# Mutating an antibody Fv against a cupin type-2 domain

How can an antibody grip a surface where charged side chains, exposed backbone and small hydrophobic patches lie side by side? Buried polar groups need partners to replace water, while nonpolar patches need a close fit. The target posing this problem was a cupin type-2 domain-containing protein from Alphaproteobacteria.

Target sequence: MLKPVRRLIAAHNAEGQSYIQEDRDAPNVTNTGGIDGYPWTELWAVDSVPADNSGNFDAADRPIKLQPPERGNVFRIVDIPPDTLRFGDNVDQSPDTSAVAGDDAYAAGAGSRHPGFHKTRSVDYAIILDGEIVAMMDVGETVMRAGDVLIQRGTNHAWSNRTDKACRIAFVLIDAEEL

Starting Fv: VH: EVQLQQSGPELVKPGASVKMSCKASGYTFTRFAIHWVKQKPGQGLEWIGYIDALTGITKYNEKFKGKATLTSDKSSSTAYMELSSLTSEDSAVYYCARGFLFAYWGQGTLVTVSA VL: DIVMTQSPATLSVTPGDRVSLSCRASQSISSSLHWYRQKSHESPRLLIKYASKLASGIPSRFSGSGSGSDFTLSINSVEPEDVGVYYCQNSYSDPLTFGSGTKLEIK

Co-folded model of the target and the binder:
């Protein structure tokens, strides 16, 4: 189990000066798929571009949805556990999507080689922060390690963790036009 | 404990269609995909496609699009494959297999296409 | 499609022999290669996943090695029950493809 994500929020005080409004373990964490070792940490969400920086609300305090807000974006960190934890010893169980809104991403994507294939109508920036994972496409796959970056352009894909340790990935999903 | 029981052998004429079944037991049917694999006599294995038992979503090998149609019935825990416009090239044993690493297989259904 | 080439086509052995079966992919497939054994009149059985990891319930006399485009299945002491056809299978790209098989038989 990896350490909790530290989230800092910089904001404006009553005088319009910048200050650190929050510095804590990120509060919006959900273990998905009925698995204690599969936390999704929602860090921020933007409902419009240009973003609305007014108010003092926590934009990540909302039900988890796989897709980003329409015309917006979402920023999250996911600790992806070993495939055997997600899909059983033979990597053969279909994913449990009941805890995550917007499960039509699995209906929109499909793959013959792994149960986790999905796609979203978004541009995704995926940054590996810790560990190792395989990024699978319809054609081919590649191993990614800490510091590696993948740009997903609405592409069908799966994340396959073939190690015995969790892989921590930062995701920014940006709403995109349908292809 | 996990079992995939396939329907019996089929003797059919060219141009006809055949529908075979794969009945699952010993596990929660909707938690696993069912794959289908072709094996011609004395030859190797060819992947046909799969069906997600929960959603009904299918994926096909391009070679079998238009030839094979995959369906399933959650209430009976049964997956089906229909082969259309049969020719002698379709004579084979057809297997169903559970999961994406093919850990459990049915016993196979022999299809013989004979004029 | 990725072509999987297996050699030899047939291997005749004596019980207790150490044997190696070869599988070559037409392009690099990293370690996304699985091995199955099919006994006469039976369904295939998964032996090795991801080139080198034993499937559940498979005896330790089986081992797998390789990455990229060249893979080997080894049996360190063949038993009579190991008779059958061995298939390698690509899971690197759609569609999934199998090799043509290596038949293992006892002299």
């Amino acid at each position: 189990m990896l350490k909790p994500v530290r989230r800092l929020i910089a904001a404006h005080n009553a005088e319009g000066q910048s200050y650190i409004q929050e510095d804590r373990d990120a509060p919006n964490v959900t273990n998905t798929g009925g698995i204690d070792g599969y936390p999704w940490t929602e860090l921020w969400a933007v409902d419009s571009v240009p973003a609305d920086n007014s108010g003092n609300f926590d934009a990540a305090d909302r039900p988890i949805k796989l897709q980003p807000p329409e015309r917006g974006n979402v920023f999250r960190i996911v600790d992806i556990p070993p495939d055997t934890l997600r899909f059983g010893d033979n990597v053969d169980q279909s994913p449990d999507t009941s805890a995550v809104a917007g499960d039509d991403a699995y209906a929109a994507g499909a793959g013959s080689r792994h149960p986790g294939f999905h796609k979203t109508r978004s541009v995704d920036y995926a940054i590996i922060l810790d560990g190792e994972i395989v990024a699978m496409m319809d054609v081919g796959e590649t191993v990614m390690r800490a510091g590696d970056v993948l740009i997903q352009r609405g592409t069908n894909h799966a994340w396959s963790n073939r190690t015995d340790k969790a892989c921590r990935i930062a995701f920014v999903l940006i709403d995109a036009e349908e292809l | 404990e996990v079992q995939l029981q396939q329907s019996g052998p089929e003797l059919v004429k060219p141009g006809a269609s055949v529908k075979m079944s794969c009945k699952a037991s010993g596990y929660t049917f909707t938690r696993f995909a069912i794959h289908w694999v072709k094996q011609k006599p004395g030859q190797g294995l060819e992947w046909i496609g799969y069906i997600d038992a929960l959603t009904g979503i299918t994926k096909y090998n391009e070679k079998f699009k238009g030839k094979a149609t995959l369906t399933s019935d959650k209430s009976s825990s049964t997956a089906y494959m229909e082969l259309s416009s049969l020719t002698s090239e379709d004579s084979a044993v057809y297997y169903c297999a559970r999961g994406f690493l093919f850990a459990y297989w049915g016993q196979g259904t022999l299809v013989t296409v004979s004029a | 499609d990725i072509v999987m080439t297996q050699s030899p086509a047939t291997l005749s052995v004596t019980p207790g022999d150490r044997v190696s079966l070869s599988c070559r992919a037409s392009q690099s497939i990293s370690s996304s290669l699985h091995w199955y054994r099919q006994k006469s009149h039976e369904s295939p059985r998964l032996l090795i996943k991801y080139a080198s990891k034993l499937a559940s319930g498979i005896p330790s006399r089986f081992s797998g090695s390789g990455s990229g485009s060249d893979f080997t299945l080894s049996i360190n002491s063949v038993e009579p029950e190991d008779v059958g056809v061995y298939y390698c299978q690509n899971s690197y790209s759609d569609p999934l493809t199998f090799g043509s098989g290596t038949k293992l038989e006892i002299k």

All structures and binding outcomes here were predicted by computation, and none was measured. Antibody residues carry HC (heavy chain) or LC (light chain) and are numbered sequentially along each chain; residues without a prefix belong to the target. Each mutant was made from, and compared with, the parent sequence, meaning the best design so far.

## LC S32L + LC Y92S

LC S32, in CDR-L1, hydrogen-bonded to E141 and R162. LC Y92, in CDR-L3, packed against G140 and E141 and hydrogen-bonded with both and with R113. The predicted verdict was strongly destabilizing for binding, and no reliable pose emerged. Leucine cannot replace a hydroxyl's hydrogen bonds, nor serine a ring's surface, so either loss could have been responsible.

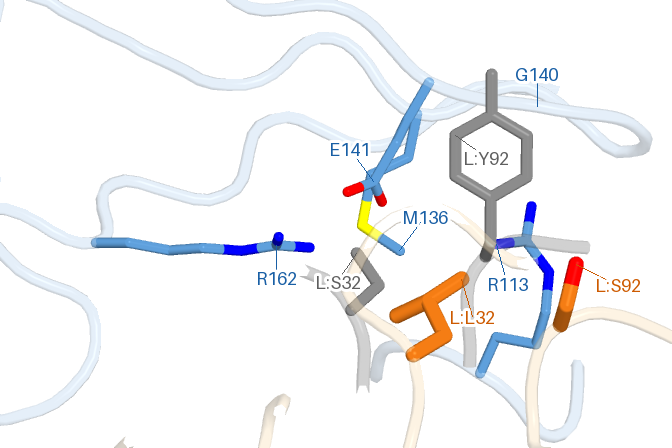
LC Y92S and LC S32L near R113, G140, E141 and R162, with old side chains gray, new ones orange and target residues blue. These views use one predicted model apiece and draw its polar contacts as dashes; only those that persist from model to model count as bonds in the text.

## HC I57W + LC S32Y

HC I57, in CDR-H2, rested against A107, and LC S32 bonded to E141 and R162. This mutant was predicted to be far less able to bind, with no convincing placement. Both mutations added large rings, which may have crowded the interface.

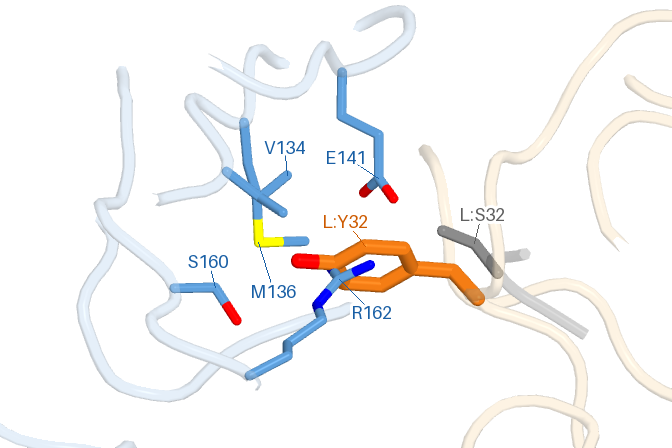
LC S32Y, laid onto the parent's pose, near M136, E141 and R162.

## HC F100P + LC S93Y + LC L96I

HC F100, in CDR-H3, lay along S112 through P115. LC S93 touched V139 and bonded to the G140 backbone, while LC L96 packed against S112 and R113. The predicted effect on binding was a large reduction, leaving no dependable pose. Proline removes the ring and constrains the loop, a plausible but unisolated cause.

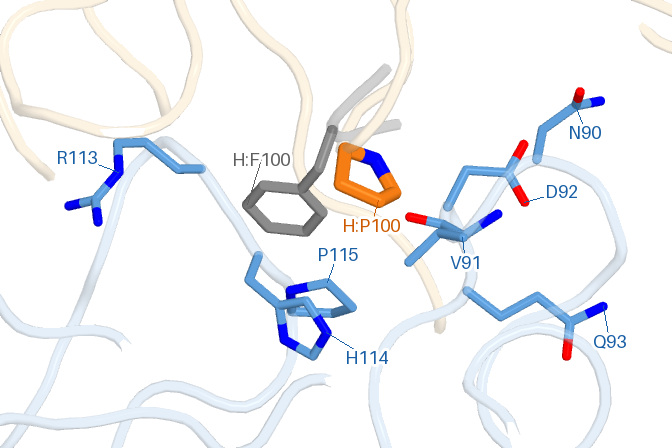
HC F100P, laid onto the parent's pose, near R113, H114 and P115.

## HC R31L + LC L96K

HC R31, in CDR-H1, hydrogen-bonded to Q93 and, backbone to backbone, with S94. LC L96 sat against S112 and R113. The pair was computed to destabilize binding severely, and the pose became uncertain. Lysine may have been repelled by R113, while leucine gave up arginine's polar tip.

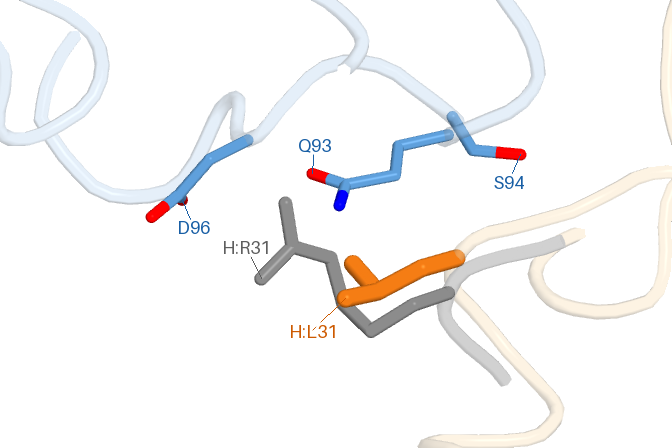
HC R31L, laid onto the parent's pose, near Q93, S94 and D96.

## HC F102Y + LC S93Q

HC F102, in CDR-H3, had no steady target contact; LC S93 touched V139 and the G140 backbone. This mutant was expected to bind better and became the parent sequence.

LC Q93 kept V139 but lost the hydrogen bond, and HC Y102 made no steady contact. The pose shifted: HC F32 left D92 and Q93 for F87 and P115, HC F100 gained D83, and HC R31 released S94. Better hydrophobic packing may explain the gain, though neither mutation could be credited alone.

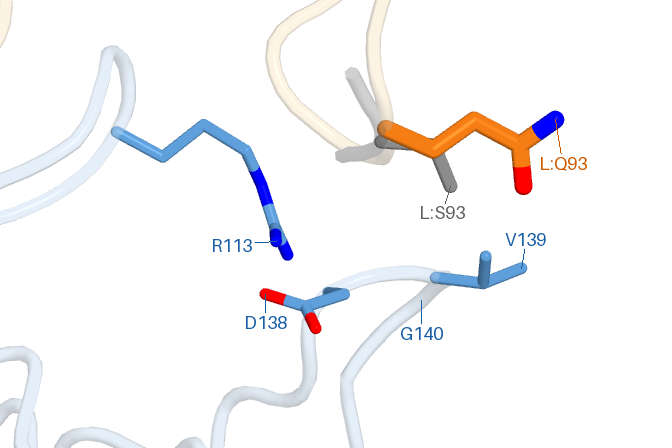
LC S93Q near R113, D138, V139 and G140.

## HC F32V + HC F100A + LC Y50N

HC F32 and HC F100 both packed against F87 and P115, the latter also against D83 and H114. LC Y50, in CDR-L2, lay against R162. Predicted binding fell sharply, with no trustworthy pose. Replacing these rings probably removed too much packing surface.

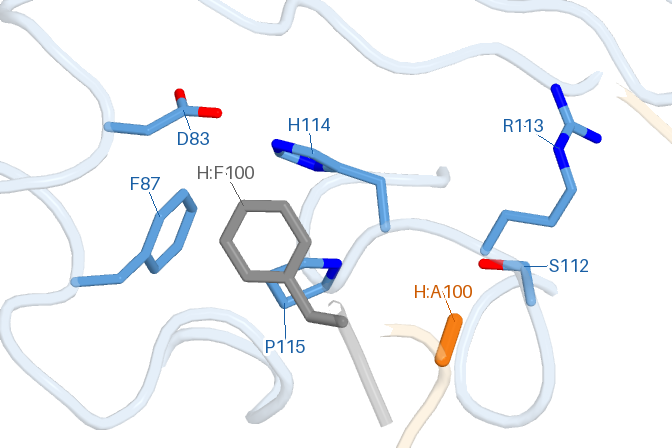
HC F100A near D83, F87, H114 and P115.

## HC H35L + LC Y50E + LC Q93W

HC H35 bonded to the S112 backbone, LC Y50 touched R162, and LC Q93 touched V139. The prediction called this combination destabilizing for binding.

HC L35 packed against S112 without the hydrogen bond, LC W93 kept V139, and LC E50 formed a salt bridge with R162. Other bonds to S112 appeared, while packing on D89 and some on R162 vanished. The salt bridge may not have repaid the cost of stripping water from its charges.

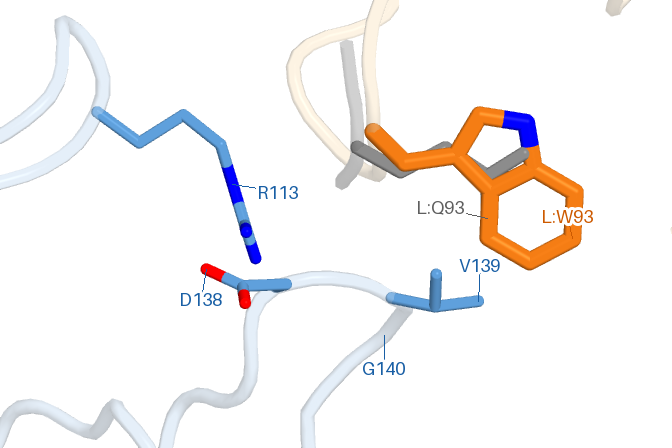
LC Q93W near R113, D138, V139 and G140.

## HC F32N + HC T55G

HC F32 packed against F87 and P115, while HC T55 only grazed Y106 and A107. The mutant was predicted to be less able to bind. Neither new residue held a steady contact, and the pose shifted, adding CDR-L1 contacts with E141 and R162. These apparently did not compensate for the lost aromatic packing.

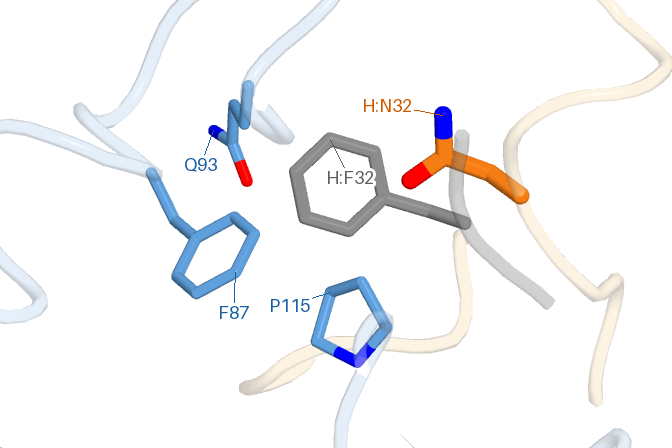
HC F32N near F87, Q93 and P115.

## HC D52F + HC F100P + LC Q93Y

HC D52 touched A110, HC F100 sat against D83, F87, H114 and P115, and LC Q93 touched V139. The computed effect was a large drop in binding, without a settled pose. Losing the HC F100 ring was again a suspect, but so were both added rings.

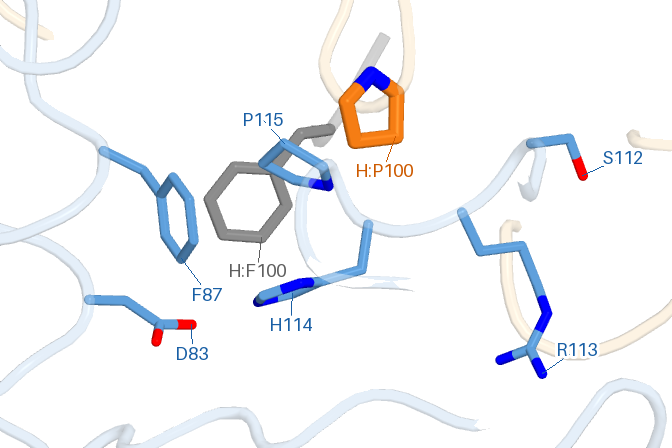
HC F100P near D83, F87, H114 and P115.

## HC R31S + HC F100E + LC Q93Y

HC R31 touched Q93 and bonded to its backbone, HC F100 occupied the patch around F87, and LC Q93 met V139. These mutations were modelled as strongly destabilizing, with no credible pose. Glutamate would have placed negative charge near D83 and nonpolar rings, probably a poor match.

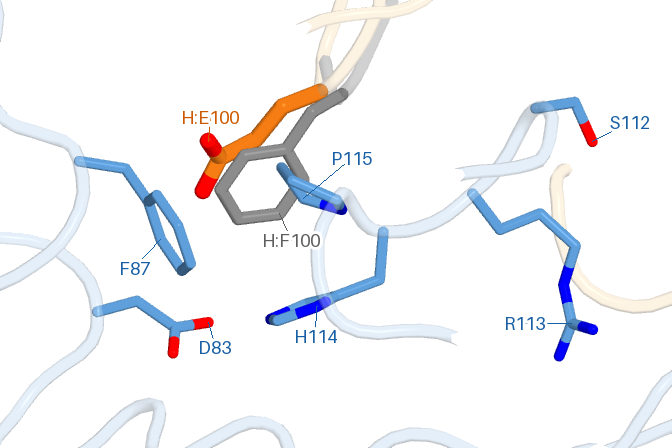
HC F100E, laid onto the parent's pose, near D83, F87, H114 and P115.

## LC Q93Y + LC L96F

In CDR-L3, LC Q93 packed against V139 and LC L96 against R113. The mutant was expected to bind much less well and could not be placed reliably. Phenylalanine may have crowded R113, although the tyrosine could also have been responsible.

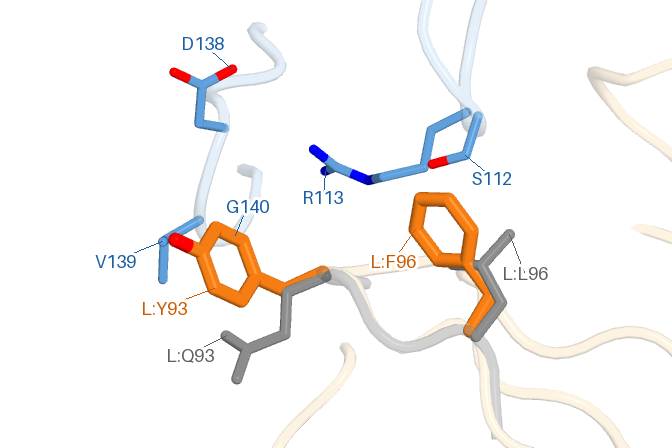
LC Q93Y and LC L96F, laid onto the parent's pose, near S112, R113 and V139.

## LC K53I + LC Q93Y

LC K53, in CDR-L2, touched R162 and bonded to its backbone; LC Q93 touched V139. Predicted binding was greatly reduced, and no clear pose remained. Isoleucine cannot supply lysine's hydrogen bond. LC Y93 had repeatedly accompanied a lost pose, but size alone seemed an insufficient explanation, since the tryptophan mutant kept one.

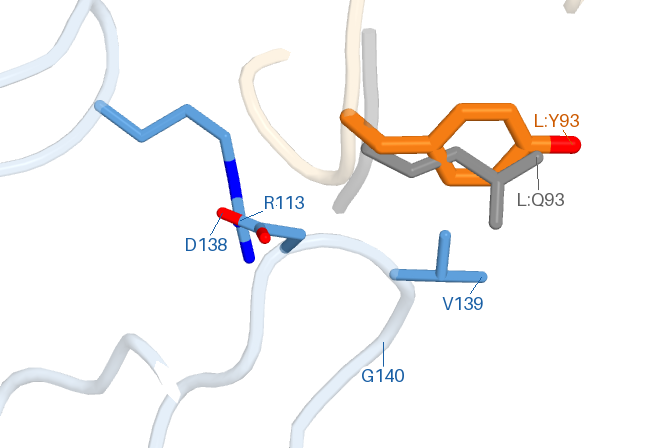
LC Q93Y near R113, D138, V139 and G140.

## HC L54K + LC A55D + LC Y92F

HC L54 brushed Y106, and LC A55 had no steady contact. LC Y92 packed against G140 and E141, its backbone bonding to R113 and G140. The predicted verdict was stabilizing for binding, making this the parent sequence.

LC F92 kept those contacts, suggesting that the hydroxyl was dispensable. Neither new charge steadily touched the target, and packing was lost between HC F32 and F87 and between LC K53 and R162. The contacts did not explain the gain.

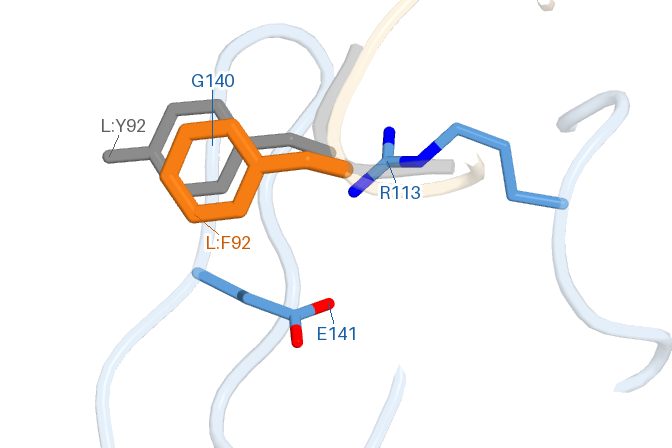
LC Y92F near R113, G140 and E141.

## HC G99F + HC A103I

Neither of these small CDR-H3 residues had a steady target contact. The mutant was predicted to bind better and was carried forward as the parent sequence.

The new side chains made no steady contact either. However, HC F32 regained F87, HC H35 bonded to the S112 backbone, and HC L101 packed against D83. The added bulk may have braced the loop and positioned its neighbors.

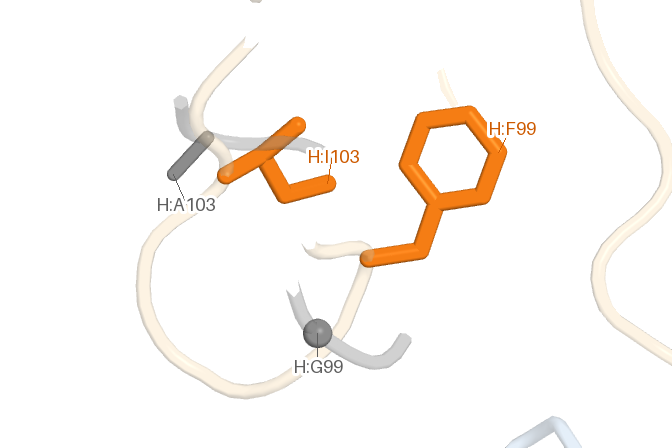
HC G99F and HC A103I, with the old binder laid onto the new pose and no target residue close enough to draw.

## HC F100Y + LC F92W

HC F100 packed against D83, F87, H114 and P115. LC F92 lay against G140 and E141, its backbone bonding to R113. The predicted effect on binding was about neutral, so the parent sequence stayed.

HC Y100 gained hydrogen bonds to D83 and S160 but lost F87. LC W92 packed against V139 and G140 and bonded to the G140 backbone, giving up R113 and E141. LC S32 and LC K53 also lost hydrogen bonds. Gains and losses probably cancelled.

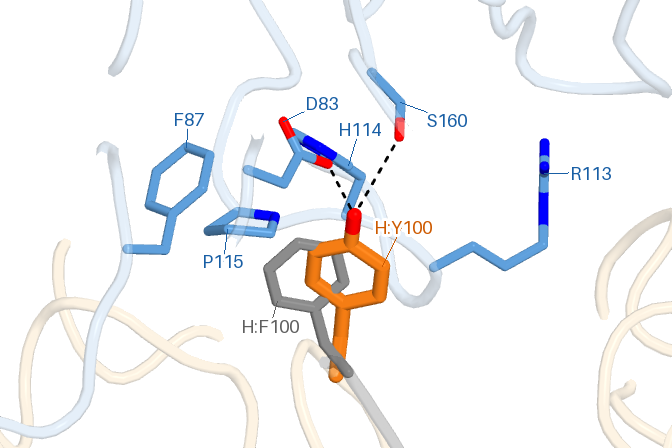
HC F100Y near D83, F87, H114, P115 and S160.

## HC R31K + LC Y50I + LC D94T

HC R31 bonded to the R86 backbone and touched F87, LC Y50 touched R162, and LC D94 hydrogen-bonded to S112. The combination was computed to destabilize binding strongly.

The pose shifted, with HC K31 bonding to the G88 and V91 backbones instead. LC I50 kept R162, but LC T94 had no steady contact, and HC Y50 lost G111. Even chemically modest substitutions apparently loosened the grip on the loop around S112.

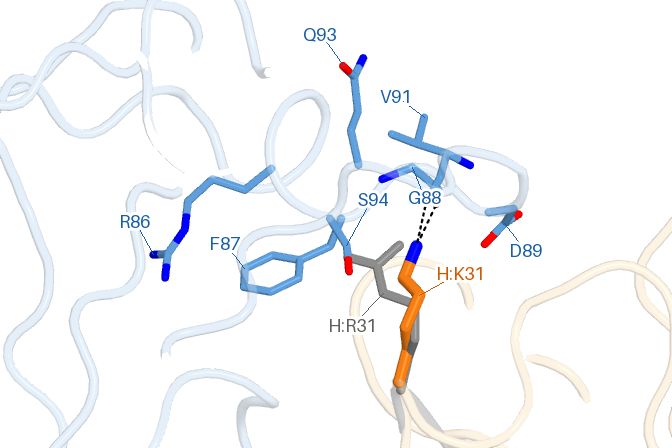
HC R31K near R86, F87, G88 and V91.

## LC Y50N + LC Q93G

LC Y50 packed against R162 and LC Q93 against V139. This mutant was predicted to be less able to bind. LC N50 hardly reached R162, and LC G93 lost V139, only brushing R113. Both were probably too short to maintain the packing.

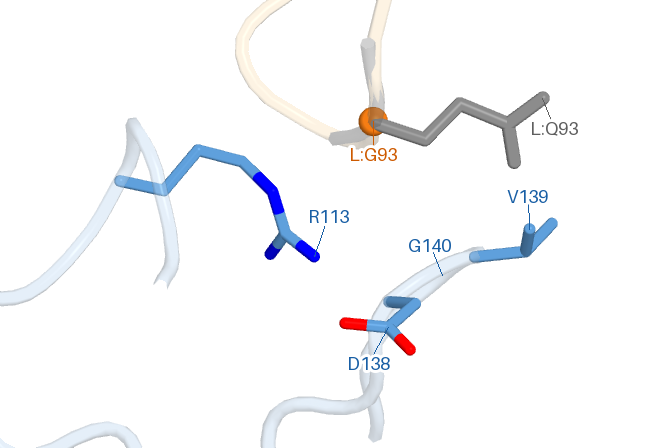
LC Q93G near R113, D138, V139 and G140.

## What this target wants from a binder

The best design carried HC L54K + HC G99F + HC F102Y + HC A103I + LC A55D + LC Y92F + LC S93Q. It was predicted to bind far better than the starting Fv, with moderate confidence in its interface.

Final Fv: VH: EVQLQQSGPELVKPGASVKMSCKASGYTFTRFAIHWVKQKPGQGLEWIGYIDAKTGITKYNEKFKGKATLTSDKSSSTAYMELSSLTSEDSAVYYCARFFLYIYWGQGTLVTVSA VL: DIVMTQSPATLSVTPGDRVSLSCRASQSISSSLHWYRQKSHESPRLLIKYASKLDSGIPSRFSGSGSGSDFTLSINSVEPEDVGVYYCQNSFQDPLTFGSGTKLEIK

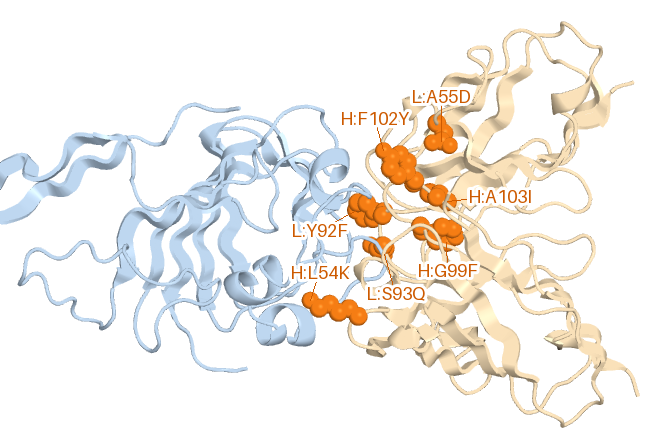
The whole final complex, with the target pale blue, the binder pale orange and side chains that differ from the start as orange spheres.

Because mutations always came in groups, each positional preference remained an inference. The predictions favored aromatic rings at HC 32 and HC 100 against F87 and P115, flanked by HC R31 and the hydrophobic HC L101. They also favored rings at LC 92 over G140 and E141 and at LC 50 against R162, with glutamine at LC 93 reaching V139 and leucine at LC 96 against R113.

Polar groups were best kept where they had partners: HC H35 and LC D94 at S112, the small LC S32 at E141, and LC K53 at the R162 backbone. Hydrophobic bulk at HC 99 and HC 103 appeared to help indirectly.

The predictions disfavored mutants that replaced the contact rings with nonaromatic residues, enlarged LC S32, put tyrosine at LC 93, or substituted HC R31 or LC L96.